User: How can a minibinder grip a site that mixes a greasy helix face, charged side chains and an exposed loop? The target is an IclR family transcriptional regulator from Pseudodesulfovibrio sp. JC047.

Target sequence: MAKLSSARRVLRVLSILKGNTIHGLSNGEIAKALDESPVNISRALDVLVDEGFSTKLDSGRYALGLQVAKIGYAHINELDMAERRINELRQRTMAGALN

Starting binder, 94 residues: SKLRQAVIAFIQAIIDYLETLIDIAAILMVIFGSLLDGVEKQLKEEGPNFTEDQLKIVKRRIRIYKYIIRELDERSKRLKKIAKNLKKLKKALS

Predicted structure:
Amino acid sequence: MAKLSSARRVLRVLSILKGNTIHGLSNGEIAKALDESPVNISRALDVLVDEGFSTKLDSGRYALGLQVAKIGYAHINELDMAERRINELRQRTMAGALN
Amino acid sequence: SKLRQAVIAFIQAIIDYLETLIDIAAILMVIFGSLLDGVEKQLKEEGPNFTEDQLKIVKRRIRIYKYIIRELDERSKRLKKIAKNLKKLKKALS
């Protein structure tokens, strides 16, 4: 119960950062928007910053980090590897048939 | 024969794998599309007031999100063609 609620809070904080990437949001603004205590939001933000999903700006406000882009790059690589594996199978089959 | 059925099952497993990767790519394209829309709206509405450094950050984010969407789209389309051809091969062996 408490662990699931904390995990949901982290995801809700991540989601709200989507639309405000330059100026970011303060702990207080996030807490107000999500109807959460500043302490709970601070803890969620600490997790997100530690994992690179959020960046703490010089102003002390929080913006979306670049870790989300790594998920995209990882899947691009997975698609590429799948295509390469199938092309290798096709070439080996073609080489056998031509012998 | 048992050999033919084994080949058909192997081809089907490859088709299923490819379709899973394609489905995930579609979901990711929606997510990155939403991120791109958010950053582009911010640039349009607030861009005249951004510093040079802020503009660099926004433009870099736009480039990254567009790149990811383009690559997901192009690669998933190629896998769709491969899956289509595998379905034809499976039908021919059936």

Expert: In general, it must bury nonpolar surface while finding partners for polar groups that lose their water. All structures and binding outcomes here come from prediction, not measurement. Every swap is in the binder, and each variant is compared with the incumbent, the best design so far.

User: Does arginine 60 to glutamine make a better binder?

Expert: No, it's predicted to be no different, so the starting design remains the incumbent. Arg60, in helix 2, only grazes target Leu66, so losing that contact probably costs little.

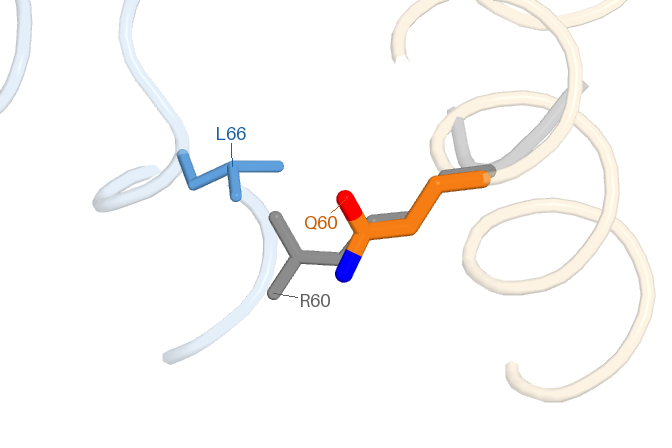
Arginine 60 to glutamine beside target Leu66, with the old side chain gray, the new one orange and target residues blue. Dashes in these pictures mark polar contacts in a single prediction; only those that persist from model to model count as bonds in the text.

User: Identify the impact of isoleucine 14 to leucine.

Expert: Predicted binding strength is unaffected. This helix 1 position trades a glancing contact with target Ile86 for one with Leu89, which binder Phe10 also meets. Ile14 stays.

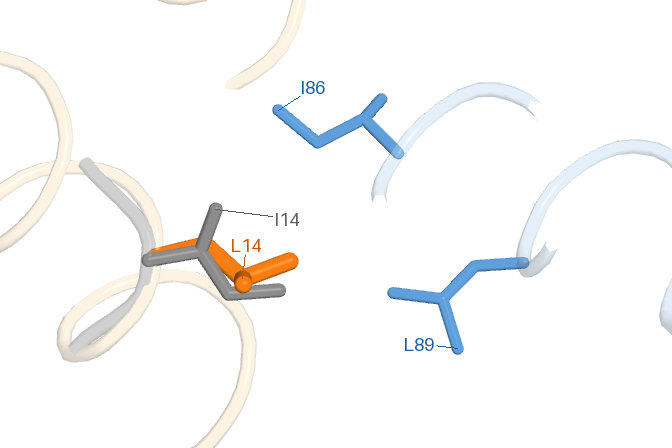
Isoleucine 14 to leucine, with target Ile86 and Leu89.

User: Do tyrosine 17 to isoleucine, serine 34 to alanine and serine 76 to aspartate improve or worsen binding?

Expert: Neither; the modelled effect is neutral, and the incumbent stands. Helix 1 loses the hydrogen bonds from Tyr17 to target Glu78 and Ser34 to target Lys18, while helix 2 stops brushing target Leu79 at position 76. Water may readily replace such bonds.

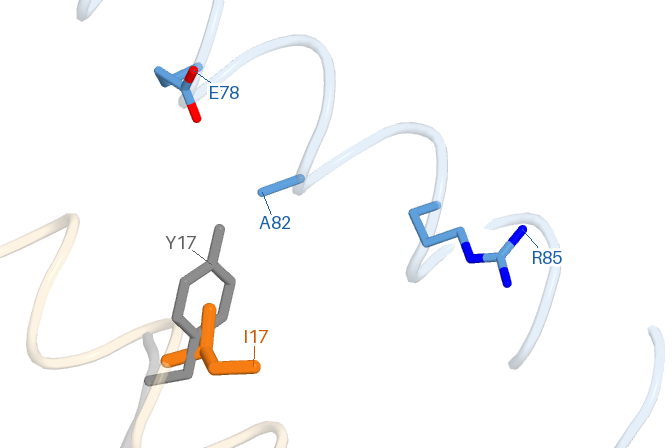
Tyrosine 17 to isoleucine, with target Glu78, Ala82 and Arg85.

User: Do alanine 25 to leucine, phenylalanine 50 to tyrosine and leucine 79 to valine make a better binder?

Expert: No, a far worse one in the prediction, with no reliable placement on the target. In the incumbent, Ala25 of helix 1 skims target His75 and Leu79, loop residue Phe50 rests on target Ile22, and Leu79 of helix 2 meets target Leu79 and Glu83. Crowding at 25 or lost packing at 79 could be responsible.

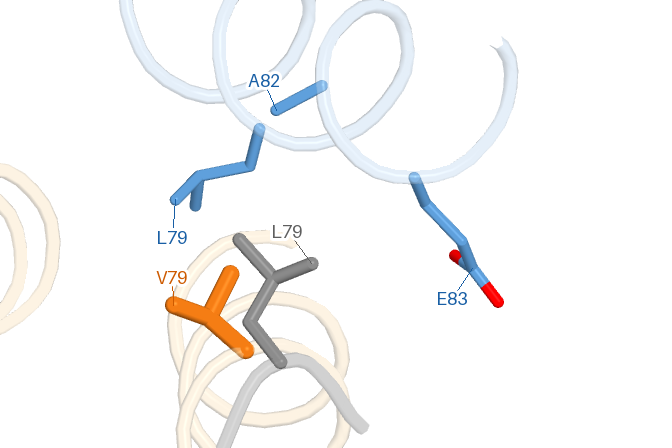
Leucine 79 to valine, overlaid on the incumbent's pose, with target Leu79, Ala82 and Glu83.

User: What is the impact of leucine 18 to phenylalanine, phenylalanine 50 to threonine and isoleucine 82 to threonine?

Expert: Computed binding strength holds level, so none is kept. Phe18 in helix 1 adds target Ala82 to its Ile86 contact, Thr82 in helix 2 still meets Ile86, and Thr50 nearly lets go of target Ile22. Gains and losses may cancel.

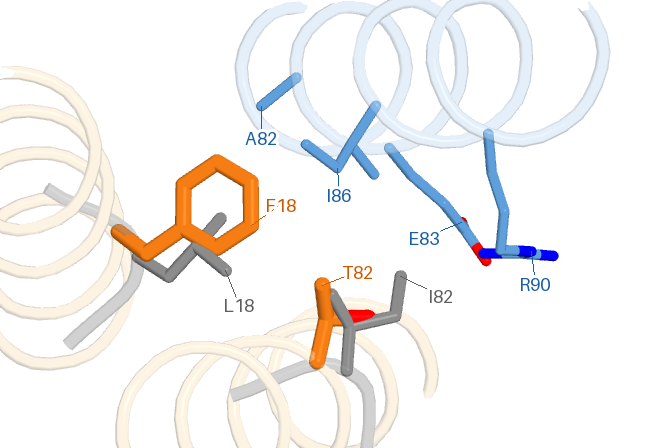
Leucine 18 to phenylalanine and isoleucine 82 to threonine, with target Ala82, Glu83, Ile86 and Arg90.

User: Can you tell me whether phenylalanine 32 to tyrosine, glutamine 42 to glutamate and phenylalanine 50 to tyrosine improve or worsen binding?

Expert: They improve predicted binding, making this variant the incumbent. In helix 1, Tyr32 retains the packing against target Val68, Ala69 and Gly72 and adds hydrogen bonds to the Val68 and Gly72 backbone. Gln42 already bonded to the target's Thr21 backbone; Glu42 also engages that side chain and the Ile22 backbone, as suits a carboxylate facing loop donors. Tyr50 reaches target His23 as well as Ile22. The credit can't be divided.

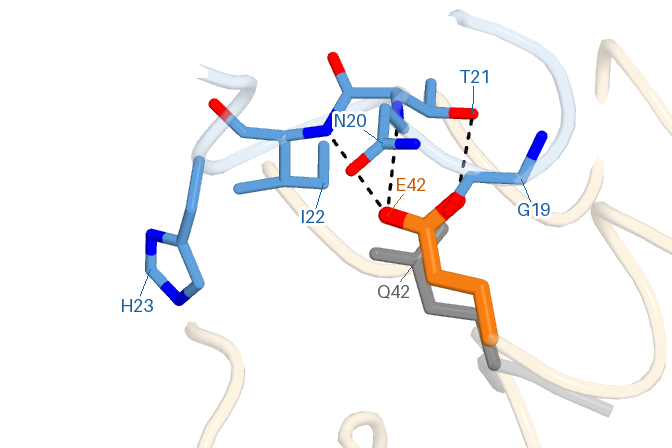
Glutamine 42 to glutamate, with the target loop from Gly19 to His23.

User: Does isoleucine 24 to threonine make a better binder?

Expert: No, it's modelled as no different, and Ile24 stays. Both side chains lean on target His75 from helix 1, so their shared branched shape may suffice.

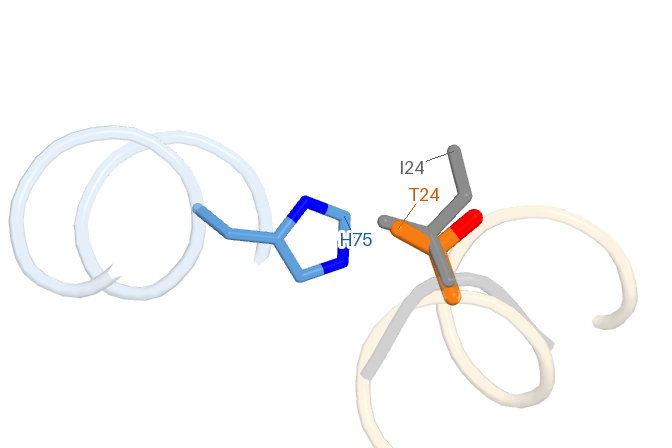
Isoleucine 24 to threonine, with target His75.

User: Identify the impact of glutamate 42 to leucine, leucine 72 to methionine and isoleucine 82 to lysine.

Expert: Predicted binding strength drops sharply, and the variant is discarded. Leu42 cannot supply glutamate's hydrogen bonds to target Thr21 and Ile22. In helix 2, Met72 extends its packing beyond target His75 and Ile76 to Gly72 and Leu79, while Lys82 keeps target Ile86 and bonds to Asn87. The lost loop bonds are the likeliest cause.

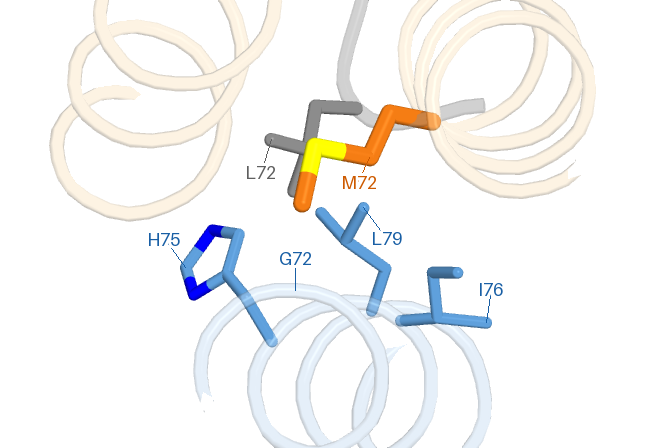
Leucine 72 to methionine, with target Gly72, His75, Ile76 and Leu79.

User: Do phenylalanine 10 to methionine, isoleucine 24 to tyrosine and arginine 61 to threonine help or hurt?

Expert: Neither, by the prediction, so the incumbent holds. In helix 1, Met10 loses a faint contact with target Leu89, and Tyr24 still meets target His75. In helix 2, Thr61 gives up arginine's packing on target Leu66 and its bond to the Leu64 backbone, and now just brushes Thr21. Those contacts seem dispensable.

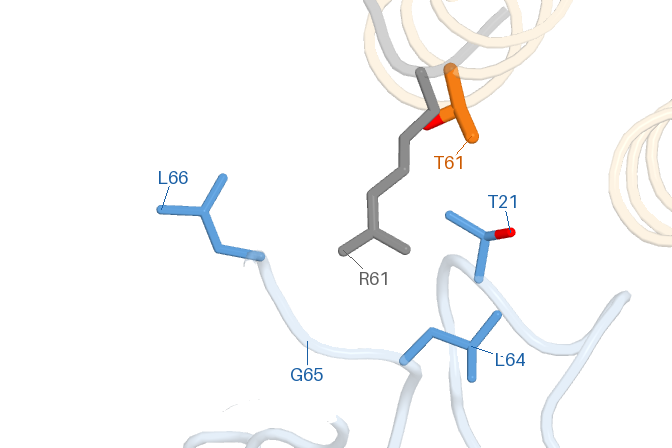
Arginine 61 to threonine, with target Thr21, Leu64, Gly65 and Leu66.

User: Does arginine 61 to glutamate make a better binder?

Expert: Yes, it's predicted to, and this becomes the incumbent. Glu61 abandons arginine's contacts with target Thr21, Leu64 and Leu66 and forms no lasting ones. Elsewhere, binder Leu35 gains target Lys18 and binder Ile64 gains target Tyr73, while contacts with target Ala69 and His23 lapse. The contacts don't clearly explain the gain.

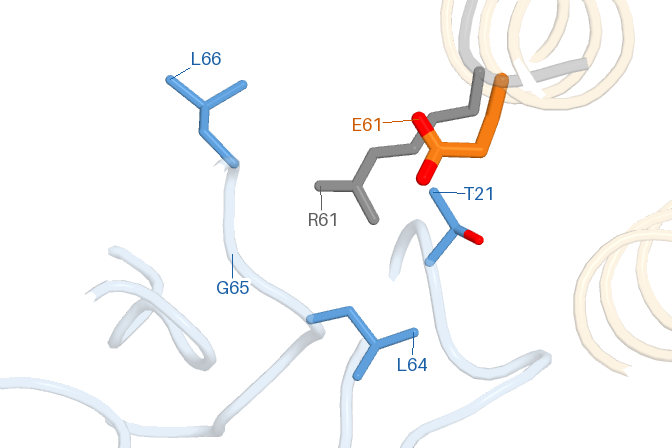
Arginine 61 to glutamate, with target Thr21, Leu64, Gly65 and Leu66.

User: What is the impact of serine 34 to glutamate, tyrosine 50 to arginine and isoleucine 68 to tyrosine?

Expert: Computed binding strength falls steeply, and no dependable complex emerges. In the retained incumbent, Ser34 bonds to target Lys18, Tyr50 covers target Ile22, and Ile68 of helix 2 nestles against target Ala69, Gly72, Tyr73 and Ile76. A ring may not fit there, though the other swaps could contribute.

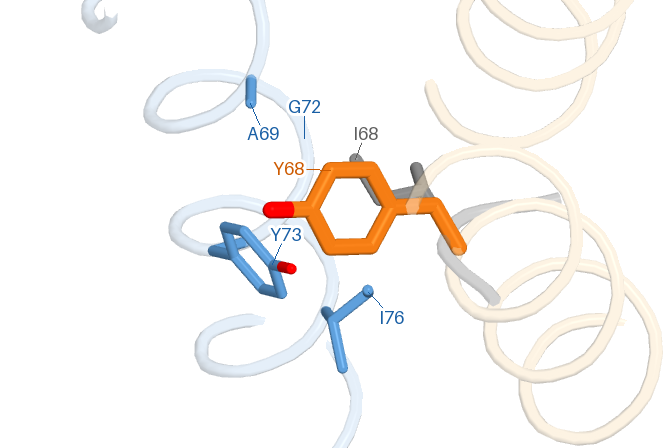
Isoleucine 68 to tyrosine, overlaid on the incumbent's pose, with target Ala69, Gly72, Tyr73 and Ile76.

User: Do alanine 25 to aspartate, tyrosine 65 to glutamate and isoleucine 68 to methionine improve or worsen binding?

Expert: They worsen predicted binding and are dropped. Asp25 gains a backbone hydrogen bond with target His75 but puts charge near target Leu79. In helix 2, Glu65 loses light contacts with target Leu64 and Val68, and Met68 misses target Ile76. Poorer nonpolar packing may be the cost.

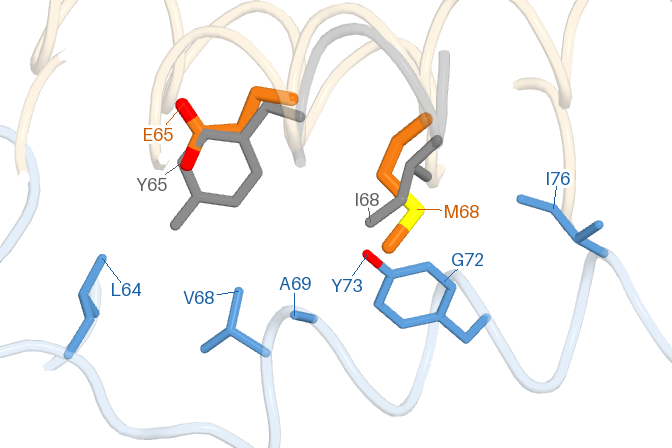
Isoleucine 68 to methionine and tyrosine 65 to glutamate, with target Leu64, Val68, Ala69, Gly72, Tyr73 and Ile76.

User: Do leucine 28 to methionine, glutamate 42 to alanine and isoleucine 82 to phenylalanine make a better binder?

Expert: No, a worse one as modelled, so the incumbent stays. Met28 in helix 1 adds target Ile71 to its His75 contact, and Phe82 adds target Arg90 to Ile86. But Ala42 forfeits the loop hydrogen bonds, which probably outweighs that extra packing.

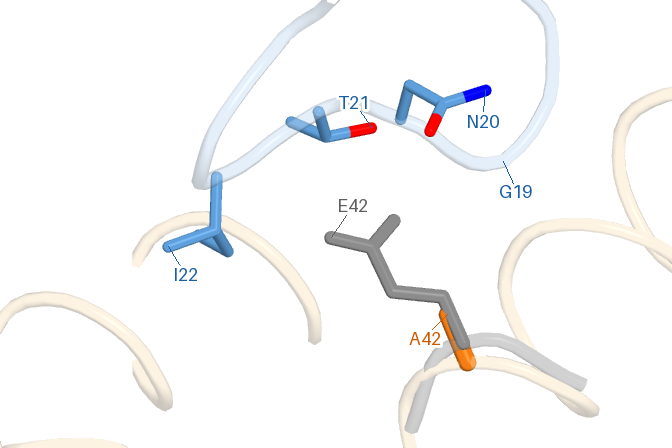
Glutamate 42 to alanine, with target Gly19, Asn20, Thr21 and Ile22.

User: Identify the impact of isoleucine 24 to valine, alanine 25 to leucine and glutamate 71 to alanine.

Expert: Expected binding strength decreases greatly, with no credible binding arrangement. The incumbent keeps Ile24 against target His75 and Glu71, in helix 2, against target Ile76. Position 24 has tolerated other swaps, whereas Leu25 has accompanied a collapse before, suggesting without proving that it crowds target His75 and Leu79.

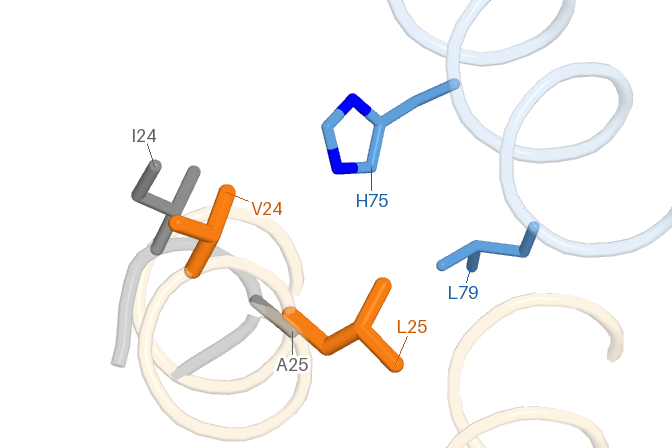
Alanine 25 to leucine and isoleucine 24 to valine, with target His75 and Leu79.

User: Do tyrosine 17 to tryptophan, leucine 35 to lysine and glutamate 42 to histidine help or hurt?

Expert: They hurt predicted binding badly, leaving the binder's position uncertain, and none is kept. Tyr17 had met target Glu78 and Ala82. Lys35 in helix 1 could repel target Lys18, where leucine packed, and His42 probably can't reproduce glutamate's loop bonds.

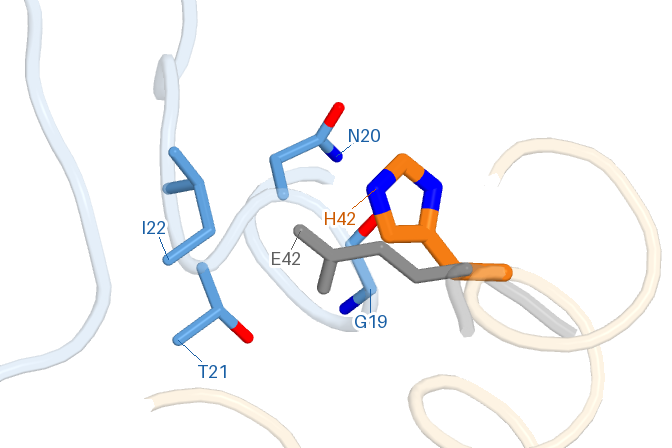
Glutamate 42 to histidine, overlaid on the incumbent's pose, with target Gly19 to Ile22.

User: Does leucine 21 to glutamine make a better binder?

Expert: No, the prediction is essentially unchanged, so Leu21 stays. Gln21 in helix 1 preserves both the packing against target His75 and Glu78 and the backbone hydrogen bond with His75.

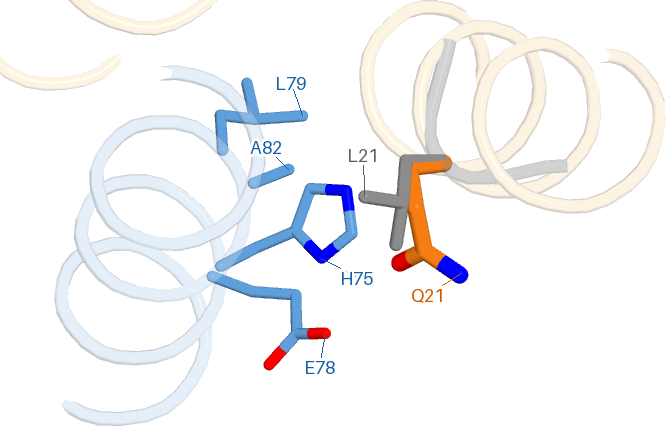
Leucine 21 to glutamine, with target His75, Glu78, Leu79 and Ala82.

User: Which design comes out best, and what does this target want?

Expert: The incumbent carrying Tyr32, Glu42, Tyr50 and Glu61 is predicted to bind far better than the start, with a confidently modelled interface.

Final sequence: SKLRQAVIAFIQAIIDYLETLIDIAAILMVIYGSLLDGVEKELKEEGPNYTEDQLKIVKREIRIYKYIIRELDERSKRLKKIAKNLKKLKKALS

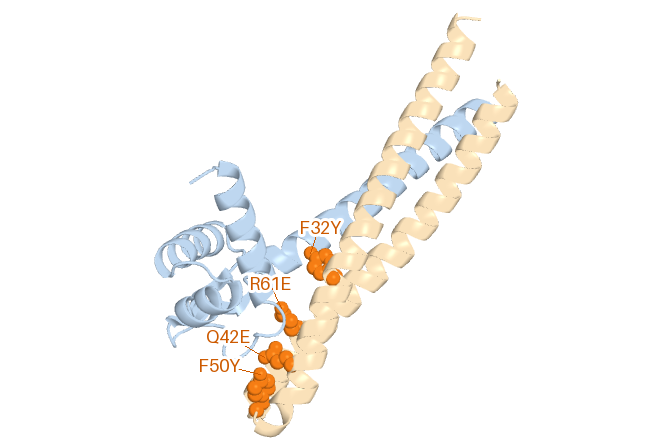
The final complex, with the target pale blue, the binder pale orange and side chains that differ from the start as orange spheres.

The predictions favor a hydrogen-bond acceptor at binder position 42, facing target Thr21 and Ile22; every variant replacing Glu42 fares worse, though always alongside other swaps. They also favor Tyr32 against target Val68 and Gly72 and Tyr50 on target Ile22, adopted together with Glu42. Glutamate over arginine at 61 is the only gain isolated to one swap.

Along the target helix, binder Leu28, Ile68, Leu72 and Leu79 supply aliphatic packing, while binder Arg75 and Arg78, never varied, form salt bridges with target Asp80 and Glu83. Binder positions 14, 21, 24 and 60 look tolerant. On evidence from combined swaps, avoid bulk or charge at 25, a ring at 68, and side chains at 42 that leave the target loop without its hydrogen bonds.